# Shaping a nanobody to fit HypA

The starting design was a 124-residue nanobody modelled against HypA, a hydrogenase maturation factor from Chlorobiales. Residues are numbered sequentially along each chain, not by an antibody scheme.

Target: MSIAMSIVEIVTAKANEEHAEKINMIEIEIGSLAGVQREALEFCMESACKGTLADSAAVTIHELAALARCEECGYEFQPDFFFSRCSECGGFRVKIVQGKELKIRSINID

Starting binder: QVQLVESGGGLVQTGDSLRLSCAASGRDFYITMMGWFRQAPGKERELVAAIQWSSGRTYYADFAKGRFTISRDNAKNMLYLRMSSLKPEDTAVYYCAAPAYDPAEIDEDPGEYWGQGTQVTVSS

Computed backbone of the complex, before any changes:
């Protein structure tokens, strides 16, 4: 719920800044490591949008696969956890390059 | 801001058990997972165990399997590590860590938060 409320607050502020009277669509990106289930967020967004400029907005959620790169050997792999170690060399110095997303991709307004 | 505070460390004998706790506090934020790390003098910090916050799925380093148990209490925002059959090589500073999203700044990457650490010393 608090994630959905934050999204609606952010898009409402942006819409007001543009002097819009209605938000028609909200595009969201979630990475697989963010721990947010798509269906749960969809449900919470319906409740959070009620009574706002986004009341009736179409919500689209894009899921992004995780990708990490080992800083020891350069190997790229798909991590299971935030703290995964390299599947090639076993090192723990790993940079997550994709999959941490929890952000607003775009909105469509009137 | 998330604050992580470890407790439960101390001096114990080989073969003893010890339970570490980590309290997470602060304003509303979304923790996706938490983990325990340890660092012995002159060595790199290494993962001990991790747990996904909502699902409870766990991960253990090879040296911890069968001896250590990670758990959490979502309602109290507490992370635990029960360590049994302790060995001198388990001597280290133990840290809890969490990536966490700030609901007020959802478009930002998650912050990486660490406790100050708690010392565990296992004598032979």
């Amino acid at each position: 719920m608090s994630i959905a409320m934050s999204i609606v607050e952010i898009v409402t502020a942006k819409a007001n800044e543009e002097h819009a009277e209605k938000i028609n669509m909200i595009e969201i990106e979630i990475g697989s490591l963010a721990g947010v289930q798509r269906e749960a967020l969809e449900f919470c967004m319906e409740s959070a949008c009620k009574g706002t400029l986004a009341d009736s907005a179409a919500v689209t959620i894009h899921e992004l696969a995780a990708l990490a790169r080992c800083e020891e050997c350069g190997y790229e792999f798909q991590p299971d956890f935030f703290f995964s170690r390299c599947s090639e060399c076993g090192g723990f110095r790993v940079k997550i390059v994709q999959g941490k997303e929890l952000k607003i991709r775009s909105i469509n307004i009137d | 801001q998330v604050q992580l505070v470890e407790s439960g460390g101390g001096l114990v004998q080989t073969g003893d058990s010890l339970r570490l706790s980590c309290a997470a506090s602060g304003r509303d934020f979304y923790i996706t997972m938490m983990g325990w790390f340890r660092q012995a003098p002159g060595k790199e910090r290494e993962l001990v165990a991790a747990i996904q916050w909502s699902s409870g799925r766990t991960y253990y380093a090879d040296f911890a399997k069968g001896r250590f148990t990670i758990s959490r209490d979502n309602a109290k925002n507490m992370l635990y590590l029960r360590m049994s059959s302790l060995k001198p090589e388990d001597t280290a500073v133990y840290y809890c860590a969490a990536p966490a999203y700030d609901p007020a700044e959802i478009d930002e990457d998650p912050g990486e938060y660490w406790g100050q650490g708690t010392q565990v010393t296992v004598s032979s």

The binder's CDR1 lay against target L33 through V36, while its CDR3 reached the target's N-terminal helix and the strand from L102 to I104. A target loop bearing F81, F82 and F83 nestled among residues from all three CDRs and the framework.

Every structure here, and every gain, loss or tie, was computed rather than measured. Each mutant was built on the current lead, initially the starting design, and compared with it.

## CDR1 and CDR2

The first mutant was Y30R/Q52M. Binder Y30 had rested against target I3 and V36 and hydrogen-bonded to the backbone of A34 and G35, while binder Q52 grazed target D80. With these edits engineered in, the target was predicted to find the binder a much looser partner. No reliable binding arrangement emerged. Losing the well-connected tyrosine was a plausible cause, though the edits were not separated.

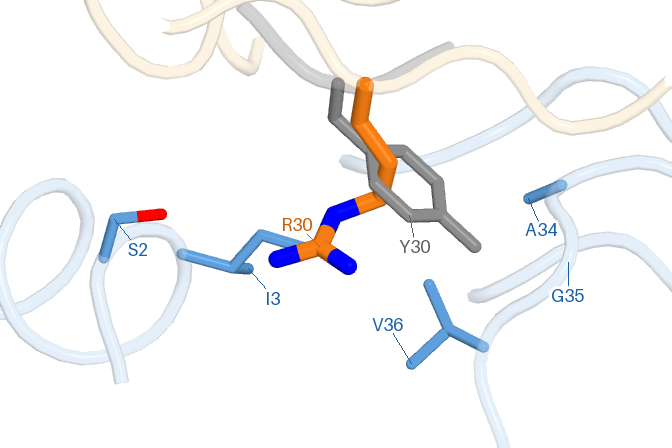
Y30R near target I3, A34, G35 and V36, with the old side chain in gray, the new one in orange and target residues in blue. The close-ups each come from a single predicted structure, whose polar contacts are dashed; some don't hold up in repeat predictions, and the text doesn't count them.

In R57L/Y59T, binder R57 had no consistent target contact to give up, and binder Y59 had leaned on target F81. Here, predicted binding got worse. The threonine still met F81 and the leucine brushed it, but binder T32 lost its hold on target L33 and F82, while gaining contact with A34. The smaller side chains may have covered F81 less well than an aromatic ring.

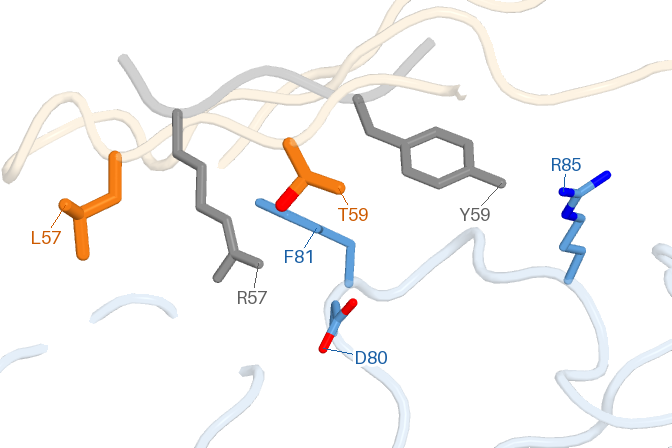
R57L/Y59T beside target D80, F81 and R85.

## Around the target's A34 and K100

Y30R/Y101F paired the arginine edit with one in CDR3, where binder Y101 had touched target A34 and L102 and hydrogen-bonded to the K100 backbone. The pair severely impaired modelled binding, leaving no trustworthy pose. Both edits removed a hydroxyl able to bond with the target's backbone, so either could have contributed.

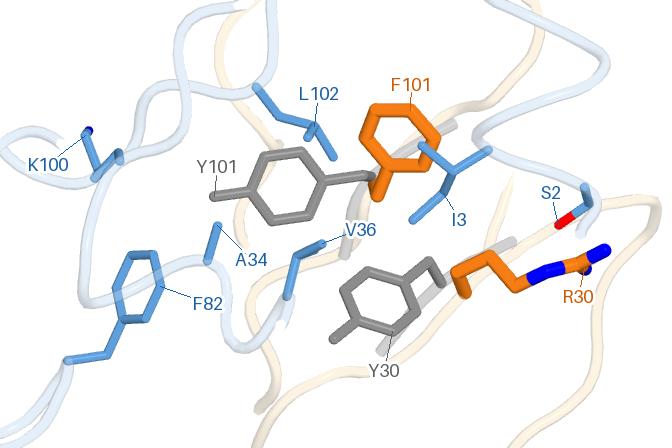
Y30R/Y101F laid onto the earlier design's pose, with target I3, A34, V36, K100 and L102.

Y101F/P110A removed the same Y101 hydroxyl and changed a proline that had sat against target F82 and K100. With these edits, the predicted association deteriorated sharply. The complex could not be placed with confidence. Alanine offers less surface and rigidity than proline, which may have compounded the missing hydrogen bond.

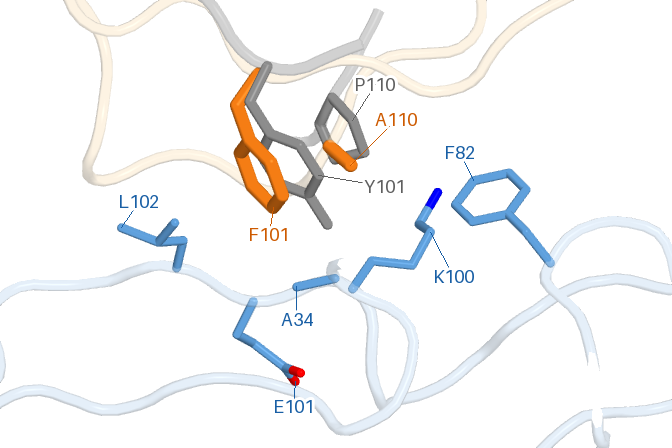
Y101F/P110A with target A34, F82, K100 and L102.

## The N-terminal helix and the phenylalanine loop

P103N replaced a binder proline whose backbone had hydrogen-bonded to target S6. The takeaway was that predicted binding held steady. The asparagine only skimmed target M1, S6 and I10, suggesting that neither the proline ring nor that bond was essential.

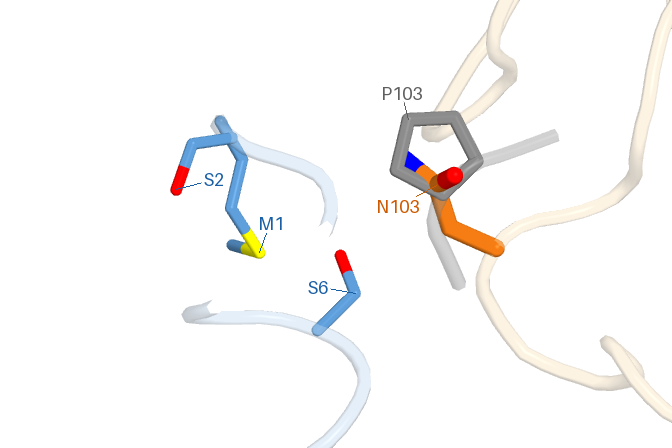
P103N near target M1, S2 and S6.

G35Y/S54M enlarged binder G35, which had just reached target F83, and binder S54, which had just reached target G35. The computed effect on binding was neutral. The new tyrosine met all three phenylalanines and bonded to the F82 backbone, while the methionine grazed target V36 and A40. However, the pose shifted, and binder Y30 traded its links to target A34, G35 and V36 for ones to S2. Gains and losses may have cancelled.

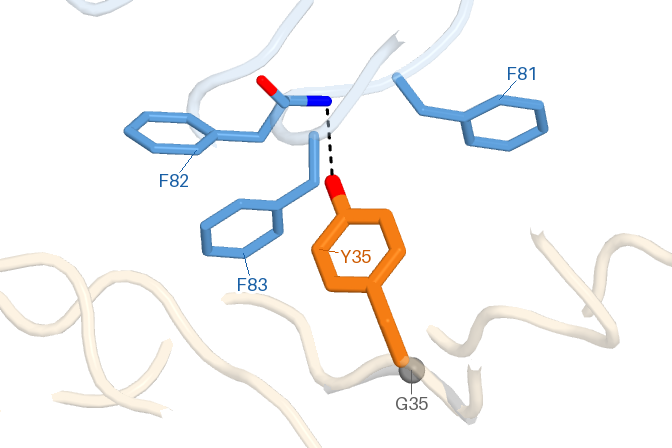
G35Y with target F81, F82 and F83, the old binder laid onto the new pose.

P99M changed a binder proline lying against target F82 and F83. With this edit, the target was expected to find an essentially unchanged partner. Methionine met the same rings, so either nonpolar side chain apparently served. Elsewhere, binder Y59 gained a bond to the target's D80 backbone and binder Y30 lost its bond to A34.

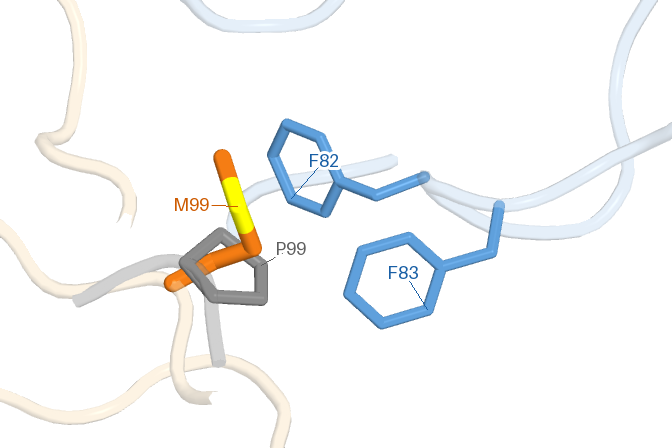
P99M beside target F82 and F83.

## Between helix and strand

I106L moved the branch point of a binder side chain that had touched target I10 in the helix and L102 in the strand. Predicted binding got better, and this mutant became the current lead. Leucine kept both contacts, and its backbone hydrogen-bonded to that of target I104. Binder D107 lost its own bond to I104, and binder P103 its bond to S6. Branching farther from the main chain may have let the loop settle more comfortably against the strand.

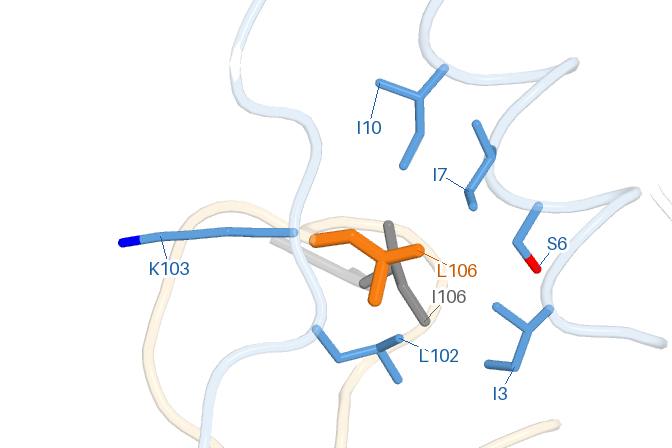
I106L among target I3, S6, I7, I10, L102 and K103.

Next came Y101V/D107T. Binder Y101 had lain against target A34, K100 and L102, still bonded to the K100 backbone, while binder D107 now only brushed target K103. These edits greatly impaired predicted binding, and no dependable pose was found. Valine lacks tyrosine's reach and hydroxyl, making it the likelier culprit, although D107T was not tried alone.

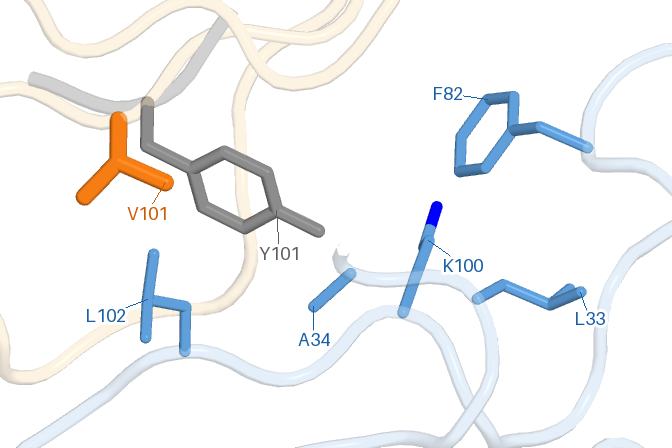
Y101V with target A34, F82, K100 and L102.

## The surface from F82 to I3

M33T/Y101F shortened binder M33, which had spanned target F81, F82 and F83, and removed the hydroxyl from binder Y101. With this pair, the modelled association deteriorated badly. Threonine no longer reached F81, and phenylalanine kept target A34 and L102 but lost K100. Binder Y30 and T32 also lost backbone bonds around target L33 and A34. The ring alone may not have been enough at 101, but Y101F was never isolated.

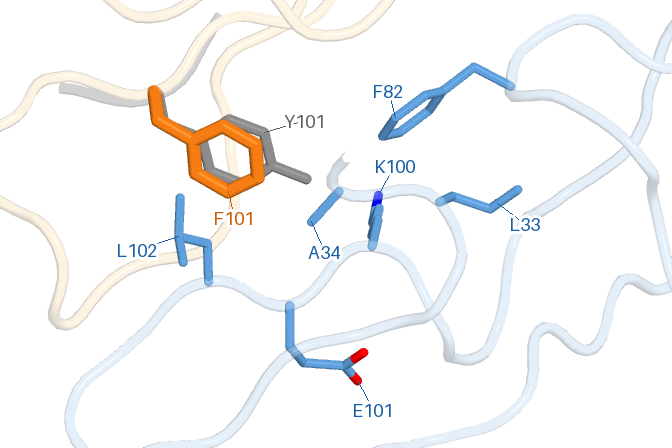
Y101F with target L33, A34, F82, K100 and L102.

P110Y put a larger ring in place of the binder proline touching target F82 and K100. The upshot was a steep fall in predicted binding. Tyrosine kept both contacts and even hydrogen-bonded to K100, yet binder Y30 lost its links to target A34 and L102, and binder T32 its bond to L33. Proline's particular shape and stiffness may have helped hold the neighboring loops in place.

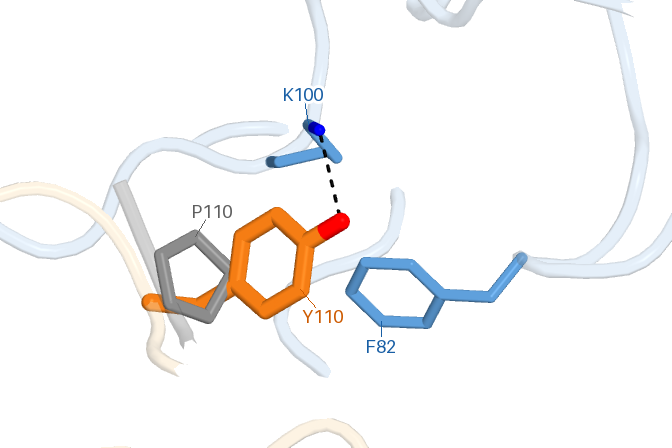
P110Y beside target F82 and K100.

Y101M, on its own, replaced the binder tyrosine that had touched target A34, K100 and L102. Its computed effect on binding was strongly detrimental, with no credible pose remaining. A flexible nonpolar chain apparently could not stand in for a flat ring with a hydrogen-bonding tip, consistent with the valine and phenylalanine mutants.

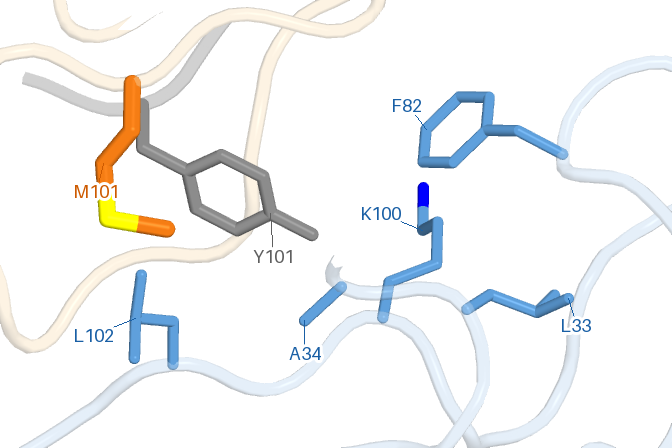
Y101M with target A34, F82, K100 and L102.

Y30M made the same swap in CDR1, where binder Y30 had touched target I3, V36 and L102 and bonded to the A34 and G35 backbone. The target was predicted to find this mutant a far looser partner. Methionine retained only I3, and binder T32 and L106 lost their bonds to target L33 and I104. Together with the arginine mutants, this suggested that tyrosine's combination of ring and hydroxyl helped seat the wider interface.

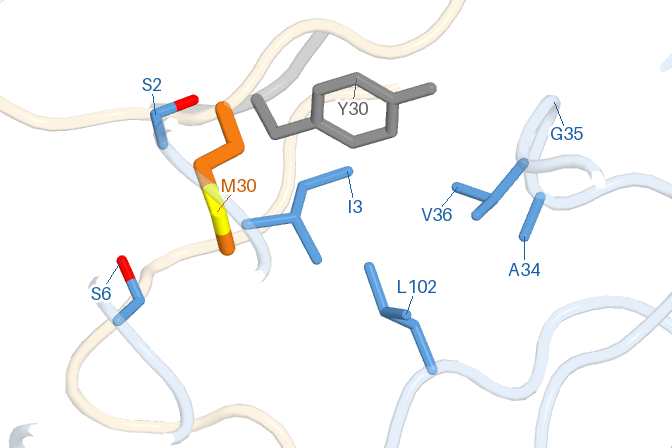
Y30M with target I3, A34, G35, V36 and L102.

## The CDR3 tip and the binder's position 33

P103L/D107N changed two lightly engaged binder residues: P103 had skimmed target S6 and I10, and D107 target K103. For this pair, predicted binding got better, and it became the current lead. Leucine sat more firmly against S6, while asparagine still only grazed K103. Fuller contact with the helix may have helped, but removing the aspartate's charge could also have mattered.

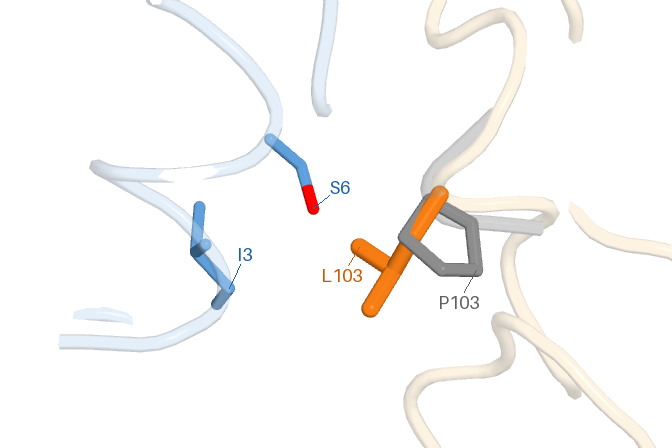
P103L near target I3 and S6.

L103K then put a charged side chain in place of the binder leucine resting on target S6. The edit did not appreciably move predicted binding. Lysine instead lay against target I3 and hydrogen-bonded to S2. Like the earlier asparagine, it suggested that this position tolerated varied chemistry.

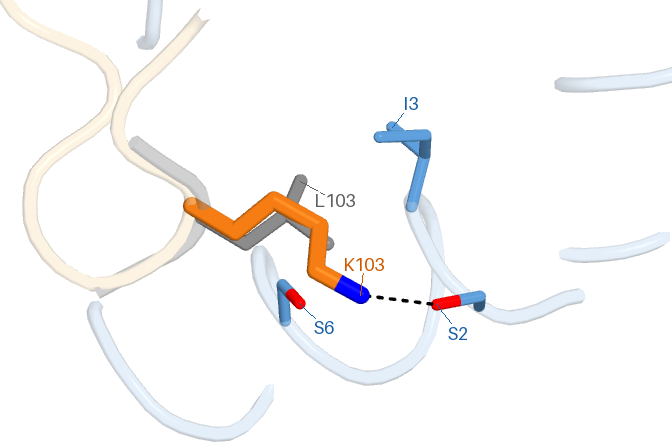
L103K near target S2, I3 and S6.

M33E/L103Q made two binder residues polar: M33, against the target's three phenylalanines, and L103, against target S6. With these edits, the modelled association improved, and both were carried into the current lead. Glutamate kept contact with all three rings and hydrogen-bonded to the backbone of F82 and F83. Glutamine touched target I3 and bonded to S6 and the M1 backbone. Binder Q52 also engaged target D80 and F81, though binder E44 came near the like-charged target E72.

An acid may seem odd among phenylalanines, but their backbone NH groups can donate hydrogen bonds while its carbon stem lies against the rings. That could explain the gain, although the credit could not be divided between the edits.

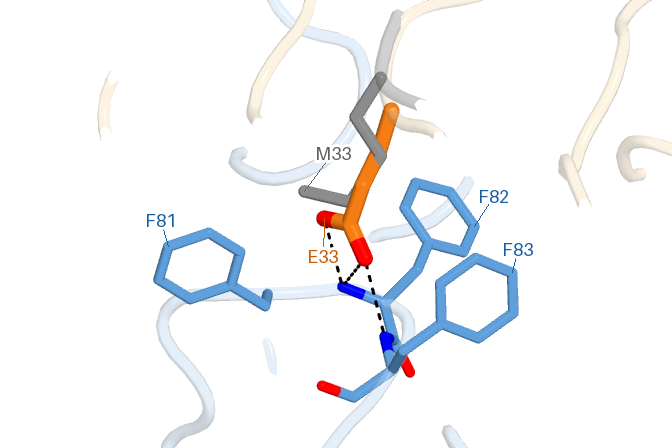
M33E with target F81, F82 and F83.

E33W exchanged that binder glutamate, with its ring contacts and backbone bonds, for a large aromatic. The takeaway was that predicted binding deteriorated greatly. Tryptophan touched target F81 and F82 and bonded to the L33 backbone, but lost F83 and both of glutamate's bonds. Binder Y30 and T32 lost backbone bonds too. The site seemed to suit a slender chain such as methionine or glutamate, with threonine perhaps too short and tryptophan too bulky.

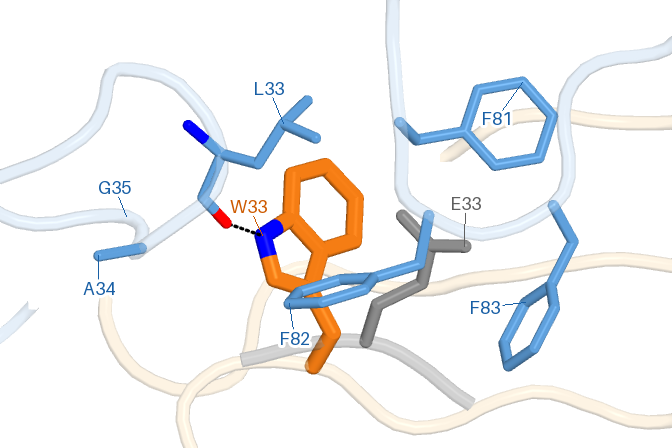
E33W with target L33, A34, G35, F81, F82 and F83.

L106Y enlarged the binder leucine that had touched target I10 and L102 and paired its backbone with I104. The computed effect on binding was detrimental. Tyrosine kept those interactions and spread onto target I3, S6, I7 and the rest of I104, but binder Q103 lost its links to I3 and S6. The larger ring may have gained contact by crowding out its neighbor.

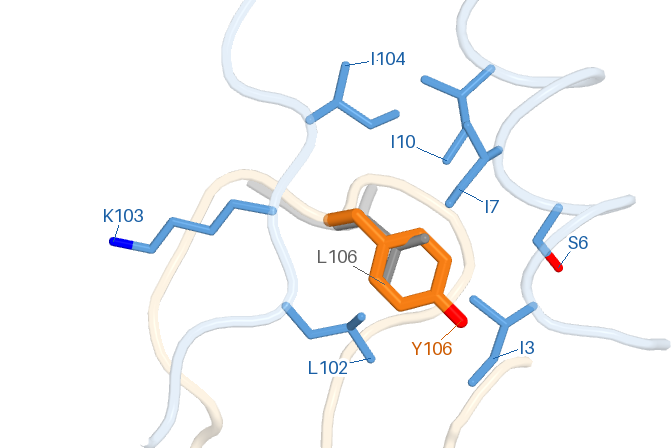
L106Y among target I3, S6, I7, I10, L102 and I104.

## What HypA wants from a binder

The best design carried M33E/P103Q/I106L/D107N. It had a confidently modelled interface and was predicted to bind far better than the start.

Final binder: QVQLVESGGGLVQTGDSLRLSCAASGRDFYITEMGWFRQAPGKERELVAAIQWSSGRTYYADFAKGRFTISRDNAKNMLYLRMSSLKPEDTAVYYCAAPAYDQAELNEDPGEYWGQGTQVTVSS

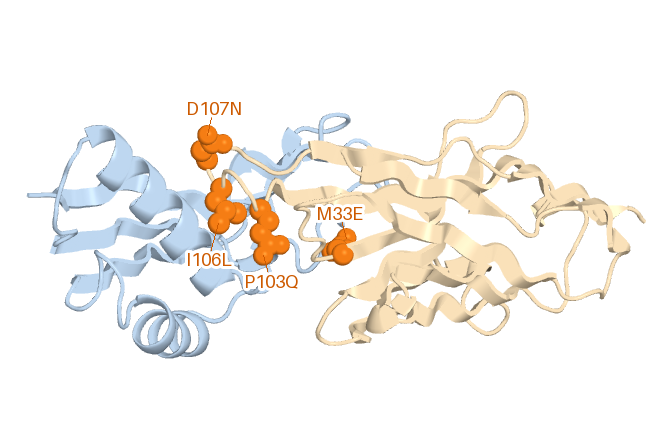
The whole final complex, with the target in pale blue, the binder in pale orange and side chains that differ from the start as orange spheres.

The predictions favor tyrosines at binder positions 30 and 101, their rings against nonpolar surface and their hydroxyls within reach of the target's backbone at A34, G35 and K100. Every mutant that replaced either was predicted to bind far worse. Binder T32 bonds to the same stretch at target L33 and A34, and those bonds often suffered in weaker models.

Around the target's phenylalanine loop, the predictions favor a slender side chain at binder 33, with glutamate able to reach the backbone, and proline at 110. Proline or methionine serves at 99, and the R57/Y59 pair is best kept. Between the target's helix and strand, leucine at binder 106 is preferred to isoleucine or tyrosine. Binder 103 is more forgiving, with glutamine there and asparagine at 107 each arriving as part of a favorable pair.

The main thing to avoid is bulky aromatics at binder 33, 106 and 110. Each made new interactions, yet each disturbed established contacts nearby and lowered predicted binding.